The target is a glutathione S-transferase domain protein from Cyanobacteriota.

Target sequence: MEAITMELLYRIAPVADVHAAKAQGYFESADLAAEGFIHCSFLHQVIGVSRRHYAGQQGLVLFSIDPAAVDCEIRVENTSGGTELYPHIYGRVPWAAVKQVYEDTYDQAGMFTLPVELR

Starting nanobody, numbered sequentially rather than by an antibody scheme: QVQLQESGGGLEQPGGSLRLSCATSGVIFNIYRLGWYRQAPGKQRELVATFTSDGKTMYADFVEGRFTISRDNAKNTVYLQMNGLRPEDTAVYYCHALVYDSGEPLLLNYWGQGTQVTVSS

All structures and binding effects here are inferred by computation, not observed.

What does L106V, in CDR3, do to the starting design?

Result: The mutant is predicted to bind much more weakly. Leu106 lies against the target's Glu73 and Arg75, whereas with valine the nanobody finds no reliable placement. The shorter side chain probably cannot reach the aliphatic stems of these charged residues. The starting design remains the parent, the best so far and the basis for further substitutions.

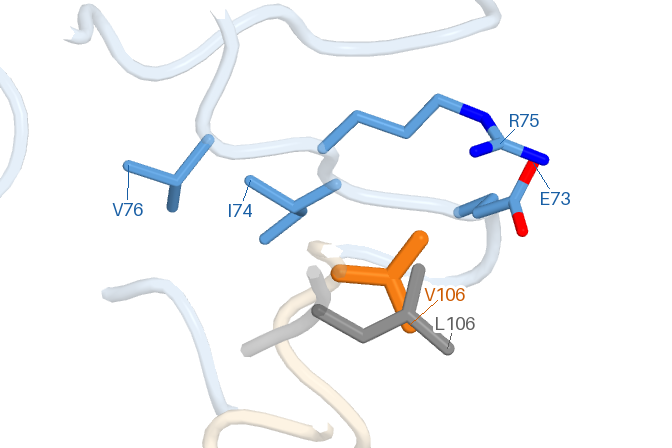
L106V near target Glu73, Ile74, Arg75 and Val76, with the old side chain gray, the new one orange and the target blue. These views use one predicted model apiece and draw its polar contacts as dashes; some don't hold up in repeat predictions, and the text doesn't count them.

How does the same exchange fare one position along, as L107V?

Result: It underperforms in silico. Leu107 makes a backbone-to-backbone hydrogen bond with target Ile74 and nestles against Ile74 and Val76. The mutant's docking is uncertain, perhaps because valine leaves this hydrophobic patch underfilled.

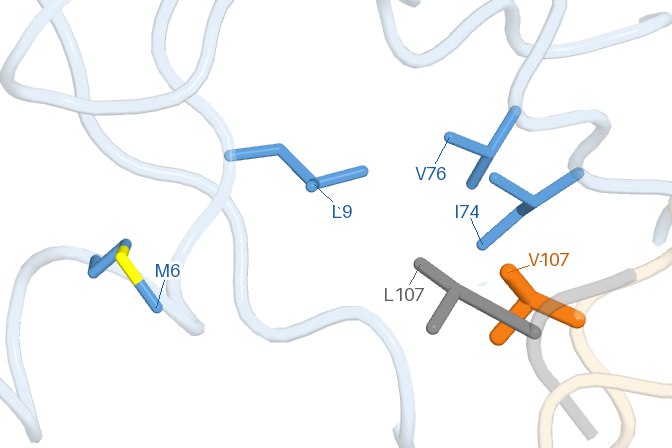
L107V with target Met6, Leu9, Ile74 and Val76.

And a larger side chain there, L107F?

Result: This is predicted to be severely damaging, and no dependable complex emerges. Since both smaller and larger hydrophobes lose, the patch around target Ile74 and Val76 seems to select for leucine's shape. Leu107 stays.

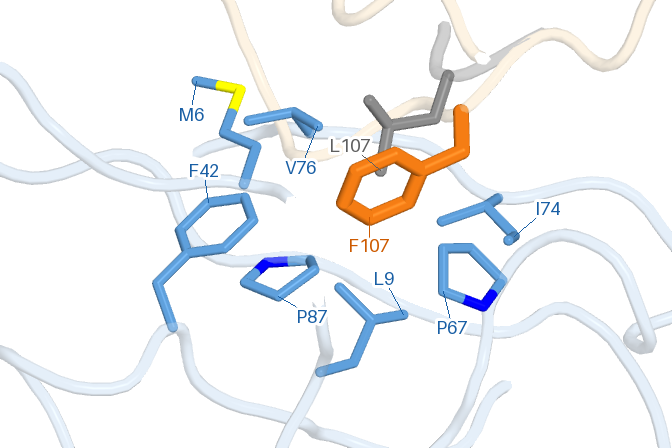
L107F overlaid on the parent's pose, near target Phe42, Ile74 and Val76.

What happens with Y32R in CDR1?

Result: The modelled interface improves greatly. Tyr32 rests on target Met6, while Arg32 only grazes target Glu7. So light a contact hardly explains the gain, though a positive charge may suit a surface carrying both Glu7 and Asp66. This mutant becomes the parent.

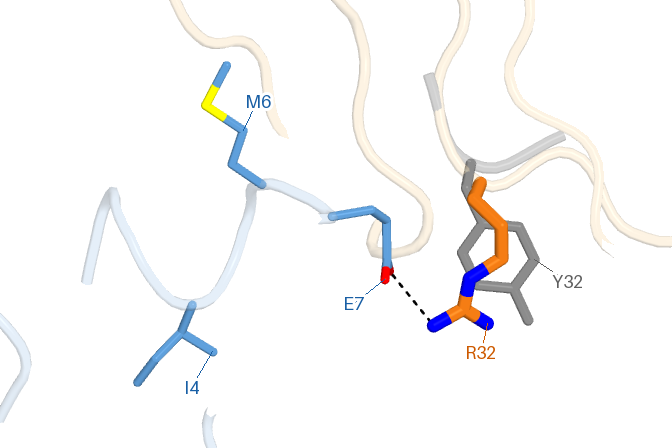
Y32R with target Ile4, Met6 and Glu7.

What about D54G/L98I, in CDR2 and CDR3?

Result: The mutant is expected to be a far weaker binder. In the parent, Asp54 just brushes target Thr5 and Leu98 leans on target Pro67; the mutant has no trustworthy pose. Glycine could loosen CDR2, or isoleucine's branching could spoil the packing, but the effects cannot be separated.

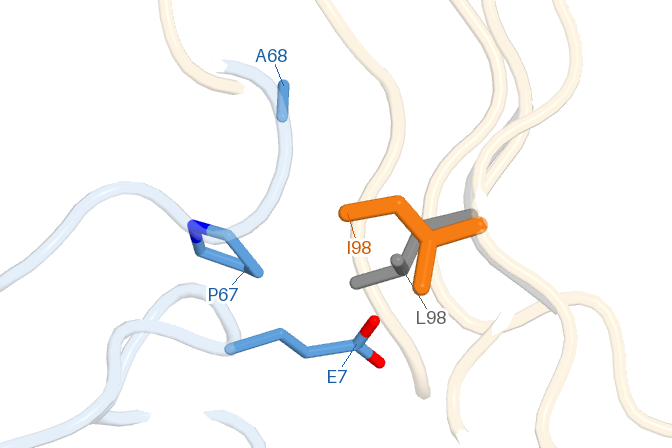
L98I with target Glu7, Pro67 and Ala68.

How does L98R/N109L, both in CDR3, compare?

Result: It underperforms badly in silico, without a settled binding mode. Both original residues meet target Pro67, Leu98 by packing and Asn109 by hydrogen bonding to its backbone. Leucine's side chain cannot form that bond, and arginine brings charge to a nonpolar contact. Either could be responsible.

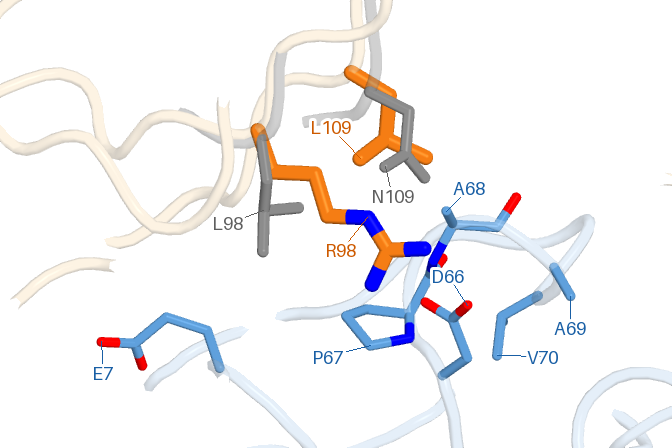
L98R/N109L overlaid on the parent's pose, near target Asp66, Pro67 and Ala68.

What comes of S53N in CDR2?

Result: The mutant is predicted to bind more weakly. Ser53 hydrogen bonds to target Glu7, but Asn53 keeps no consistent contact. The binder's Arg33 picks up target Pro67, while Leu107 slips off target Phe42 and Val76. Asparagine can donate hydrogen bonds too, so the short hydroxyl's geometry probably matters.

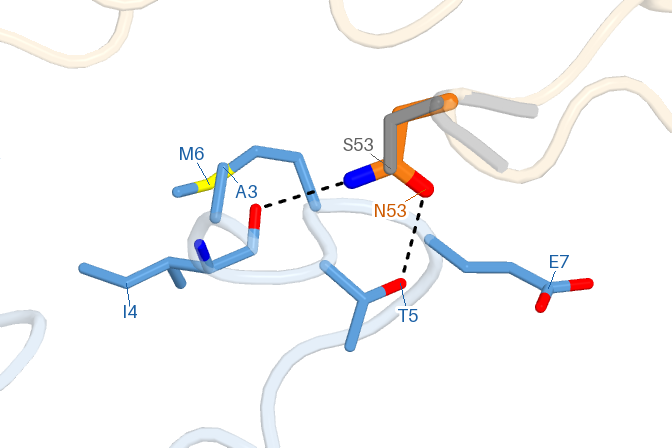
S53N with target Thr5, Met6 and Glu7.

What if CDR1 takes R32H/R33S?

Result: The modelled interface deteriorates sharply, leaving no credible pose. The pair removes Arg32's glancing contact with target Glu7, along with Arg33's packing on Glu7 and salt bridge to target Asp66. Losing positive charge beside these acids is a plausible cause, though neither substitution is isolated.

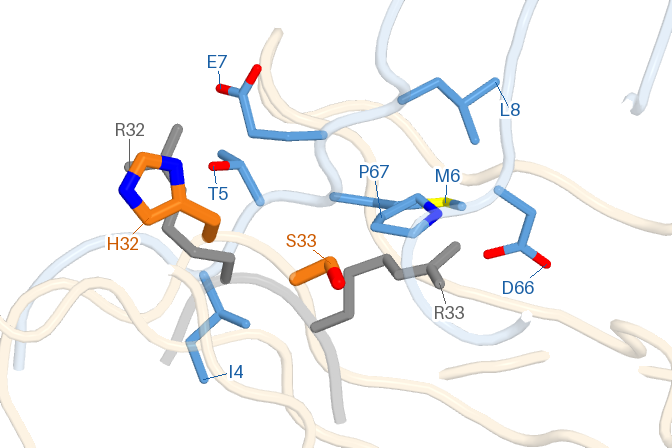
R32H/R33S with target Met6, Glu7 and Asp66.

How does CDR3 respond to Y100T?

Result: The substitution is predicted to be highly damaging. Tyr100 covers target Val76, whereas threonine makes no lasting contact. Although Arg33 gains target Pro67, the binder's Glu104 loses its backbone hydrogen bond to target Arg75, Pro105 leaves target Val76, and Leu107 leaves target Phe42. The ring may brace the whole loop.

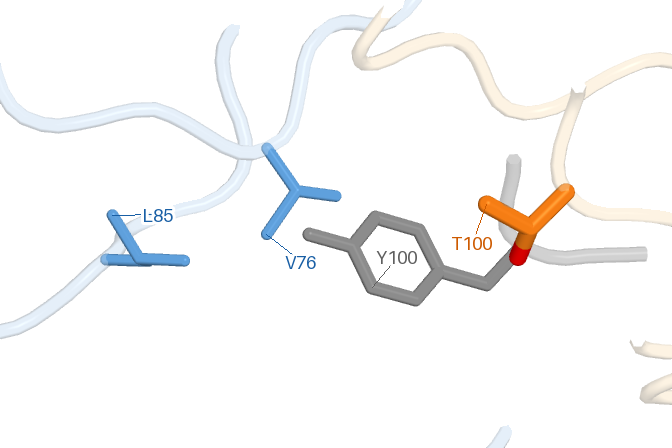
Y100T with target Val76 and Leu85.

What do we get from L98H/L107F?

Result: A much weaker binder is expected. Leu98's contact with target Pro67 and Leu107's with target Phe42, Ile74 and Val76 give way to an uncertain docking. L107F already fares poorly alone in the starting design, so we learn little about histidine.

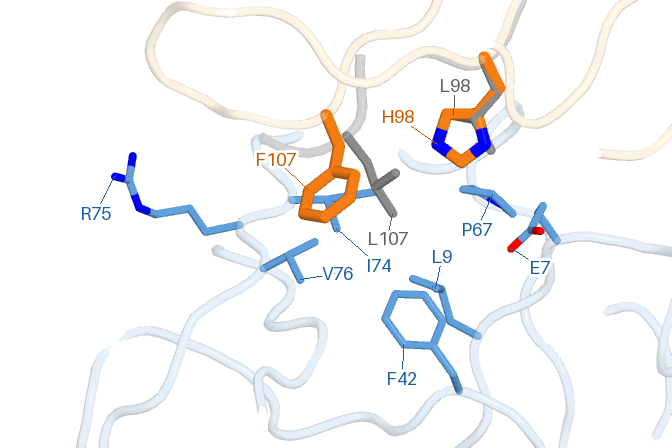
L98H/L107F overlaid on the parent's pose, near target Phe42, Pro67, Ile74 and Val76.

And from Y100L/L107F?

Result: This mutant underperforms by a wide margin in silico. Leu100 still touches target Val76, and Phe107 keeps leucine's contacts, including the backbone bond to target Ile74. Elsewhere the binder gains packing on target Met6 and Pro67, but Arg33 and Ser53 let go of target Glu7, and Glu104 of target Arg75. Preserved local contacts can apparently hide a poorer overall fit.

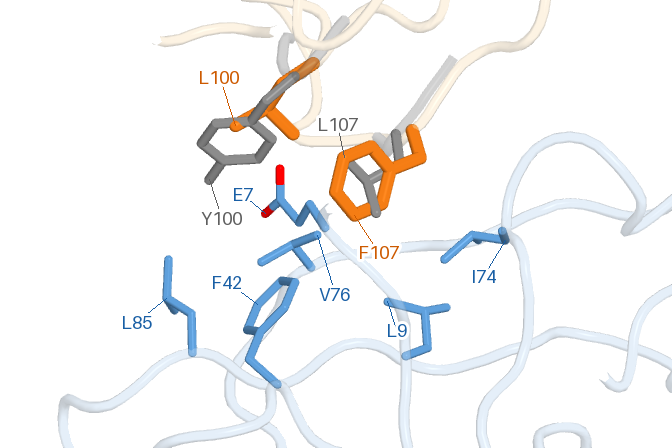
Y100L/L107F with target Phe42, Ile74, Val76 and Leu85.

What does L98T do on its own?

Result: It is predicted to bind far more weakly. Where Leu98 meets target Pro67, threonine yields no convincing complex. A short, polar side chain probably offers the proline ring too little surface.

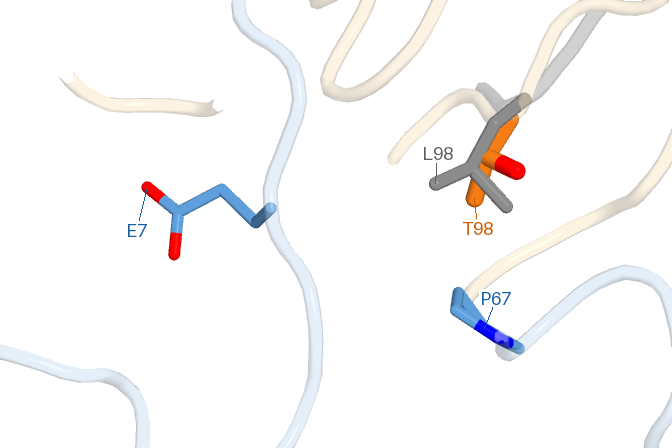
L98T with target Glu7 and Pro67.

Where does T52L/P105G, spanning CDR2 and CDR3, take us?

Result: The pair is predicted to be advantageous. Thr52 has no persistent contact in the parent, while Leu52 reaches target Glu7. Gly105 gives up proline's packing on target Val76 but retains the backbone hydrogen bond, and Leu107 loses touch with target Phe42 and Val76. New packing or a more pliable loop may help, but neither substitution can claim the credit. Both carry into the new parent.

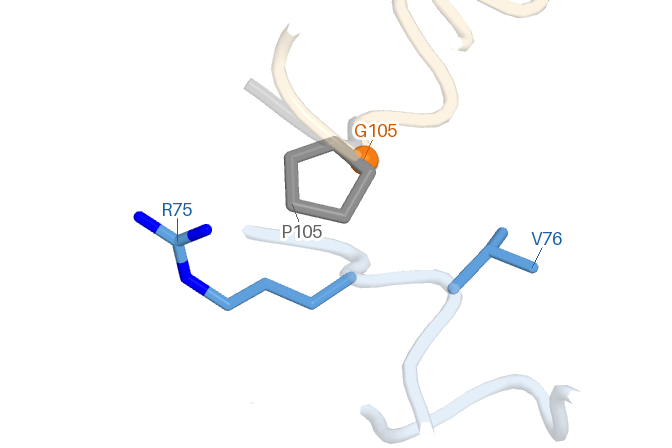
P105G with target Arg75 and Val76.

What is the effect of R33F in CDR1?

Result: The modelled interface deteriorates. Arg33 forms a salt bridge with target Asp66 and hydrogen bonds to the backbone of target Glu7. Phe33 offers only packing, on target Ile4, Glu7 and Pro67. Arg32 gains a salt bridge to Glu7, and Leu52 and Met58 reach the target's N-terminus, but Arg32 and Tyr100 leave target Met6. The new contacts seemingly cannot replace arginine's polar bonds.

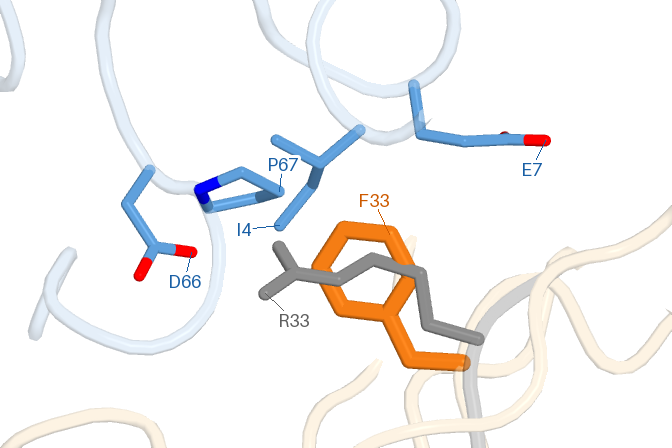
R33F with target Ile4, Glu7, Asp66 and Pro67.

How does L98Y fare in CDR3?

Result: It outperforms the parent in silico. Like leucine, tyrosine sits against target Pro67, and aromatic faces often pair well with proline rings. Arg32 trades target Met6 for a salt bridge with target Glu7, Arg33 shifts its packing from Glu7 to Met6 and Pro67, and Tyr37 loses its hydrogen bond to target Asp66. The gain may reflect the ring, this rearrangement or both. The mutant becomes the parent.

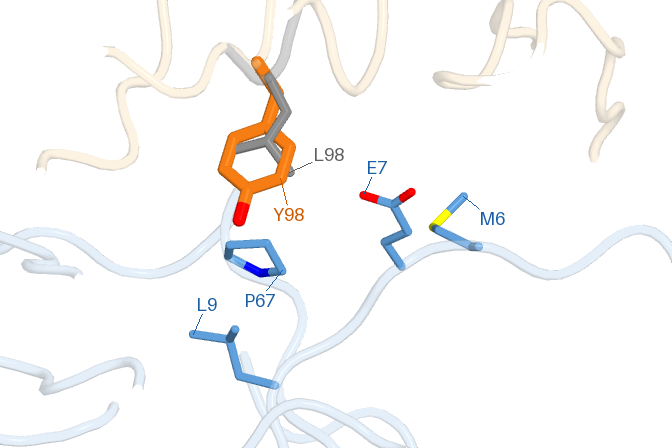
L98Y with target Met6, Glu7, Leu9 and Pro67.

What about T57K in CDR2?

Result: It is predicted to be tolerated, with essentially no change. Threonine and lysine alike merely skim target Ile4, so this position probably contributes little. The parent keeps Thr57.

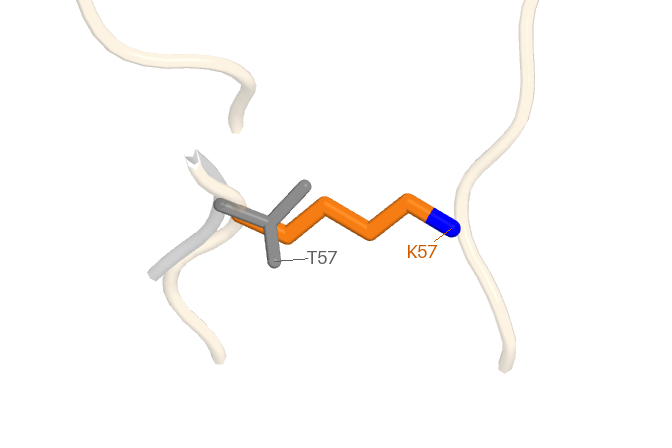
T57K, with no target residue near enough to draw.

And T50R, also in CDR2?

Result: The mutant is expected to be a much weaker binder. Thr50 lightly touches target Met6, and with arginine the pose becomes unreliable. A long, charged side chain may not fit beside that methionine, so Thr50 stays.

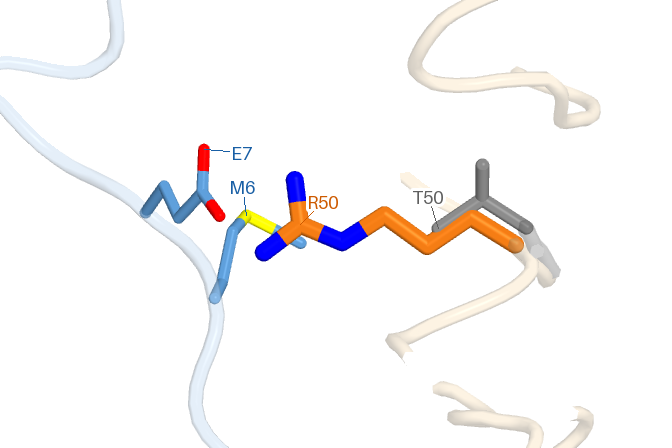
T50R overlaid on the parent's pose, near target Met6 and Glu7.

The best design overall carries Y32R/T52L/L98Y/P105G. It has a confidently modelled interface and is predicted to bind much more tightly than the starting nanobody.

Final sequence: QVQLQESGGGLEQPGGSLRLSCATSGVIFNIRRLGWYRQAPGKQRELVATFLSDGKTMYADFVEGRFTISRDNAKNTVYLQMNGLRPEDTAVYYCHAYVYDSGEGLLLNYWGQGTQVTVSS

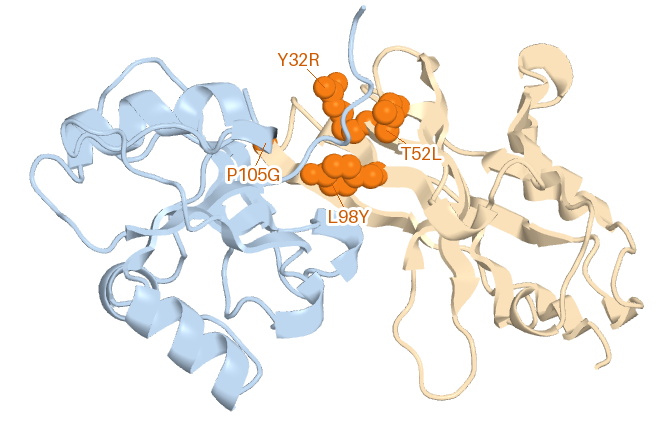
The whole final complex, with the target pale blue, the binder pale orange and side chains that differ from the start as orange spheres.

What, then, does this target want? At its acidic Glu7 and Asp66, the predictions favor the binder's Arg32 and Arg33 for salt bridges and Ser53 for a short hydrogen bond. At target Pro67, they favor tyrosine at binder position 98, with Asn109 bonding to the backbone. Along target Glu73 to Val76, they favor CDR3 backbone hydrogen bonds from positions 104, 105 and 107, supported by Tyr100 and leucines at 106 and 107. Gly105 and Leu52 are favored as a pair. The binder's Leu47, Lys56 and Met58 cover the target's N-terminal stretch, and Tyr37 and Trp111 cover target Ala68, though these go untested.

The predictions argue against shortening binder residues 98, 100, 106 or 107, placing phenylalanine at 33 or 107, or putting asparagine at 53. Positive charge looks useful beside the target's acids, but appears neutral at binder position 57 and costly at 50.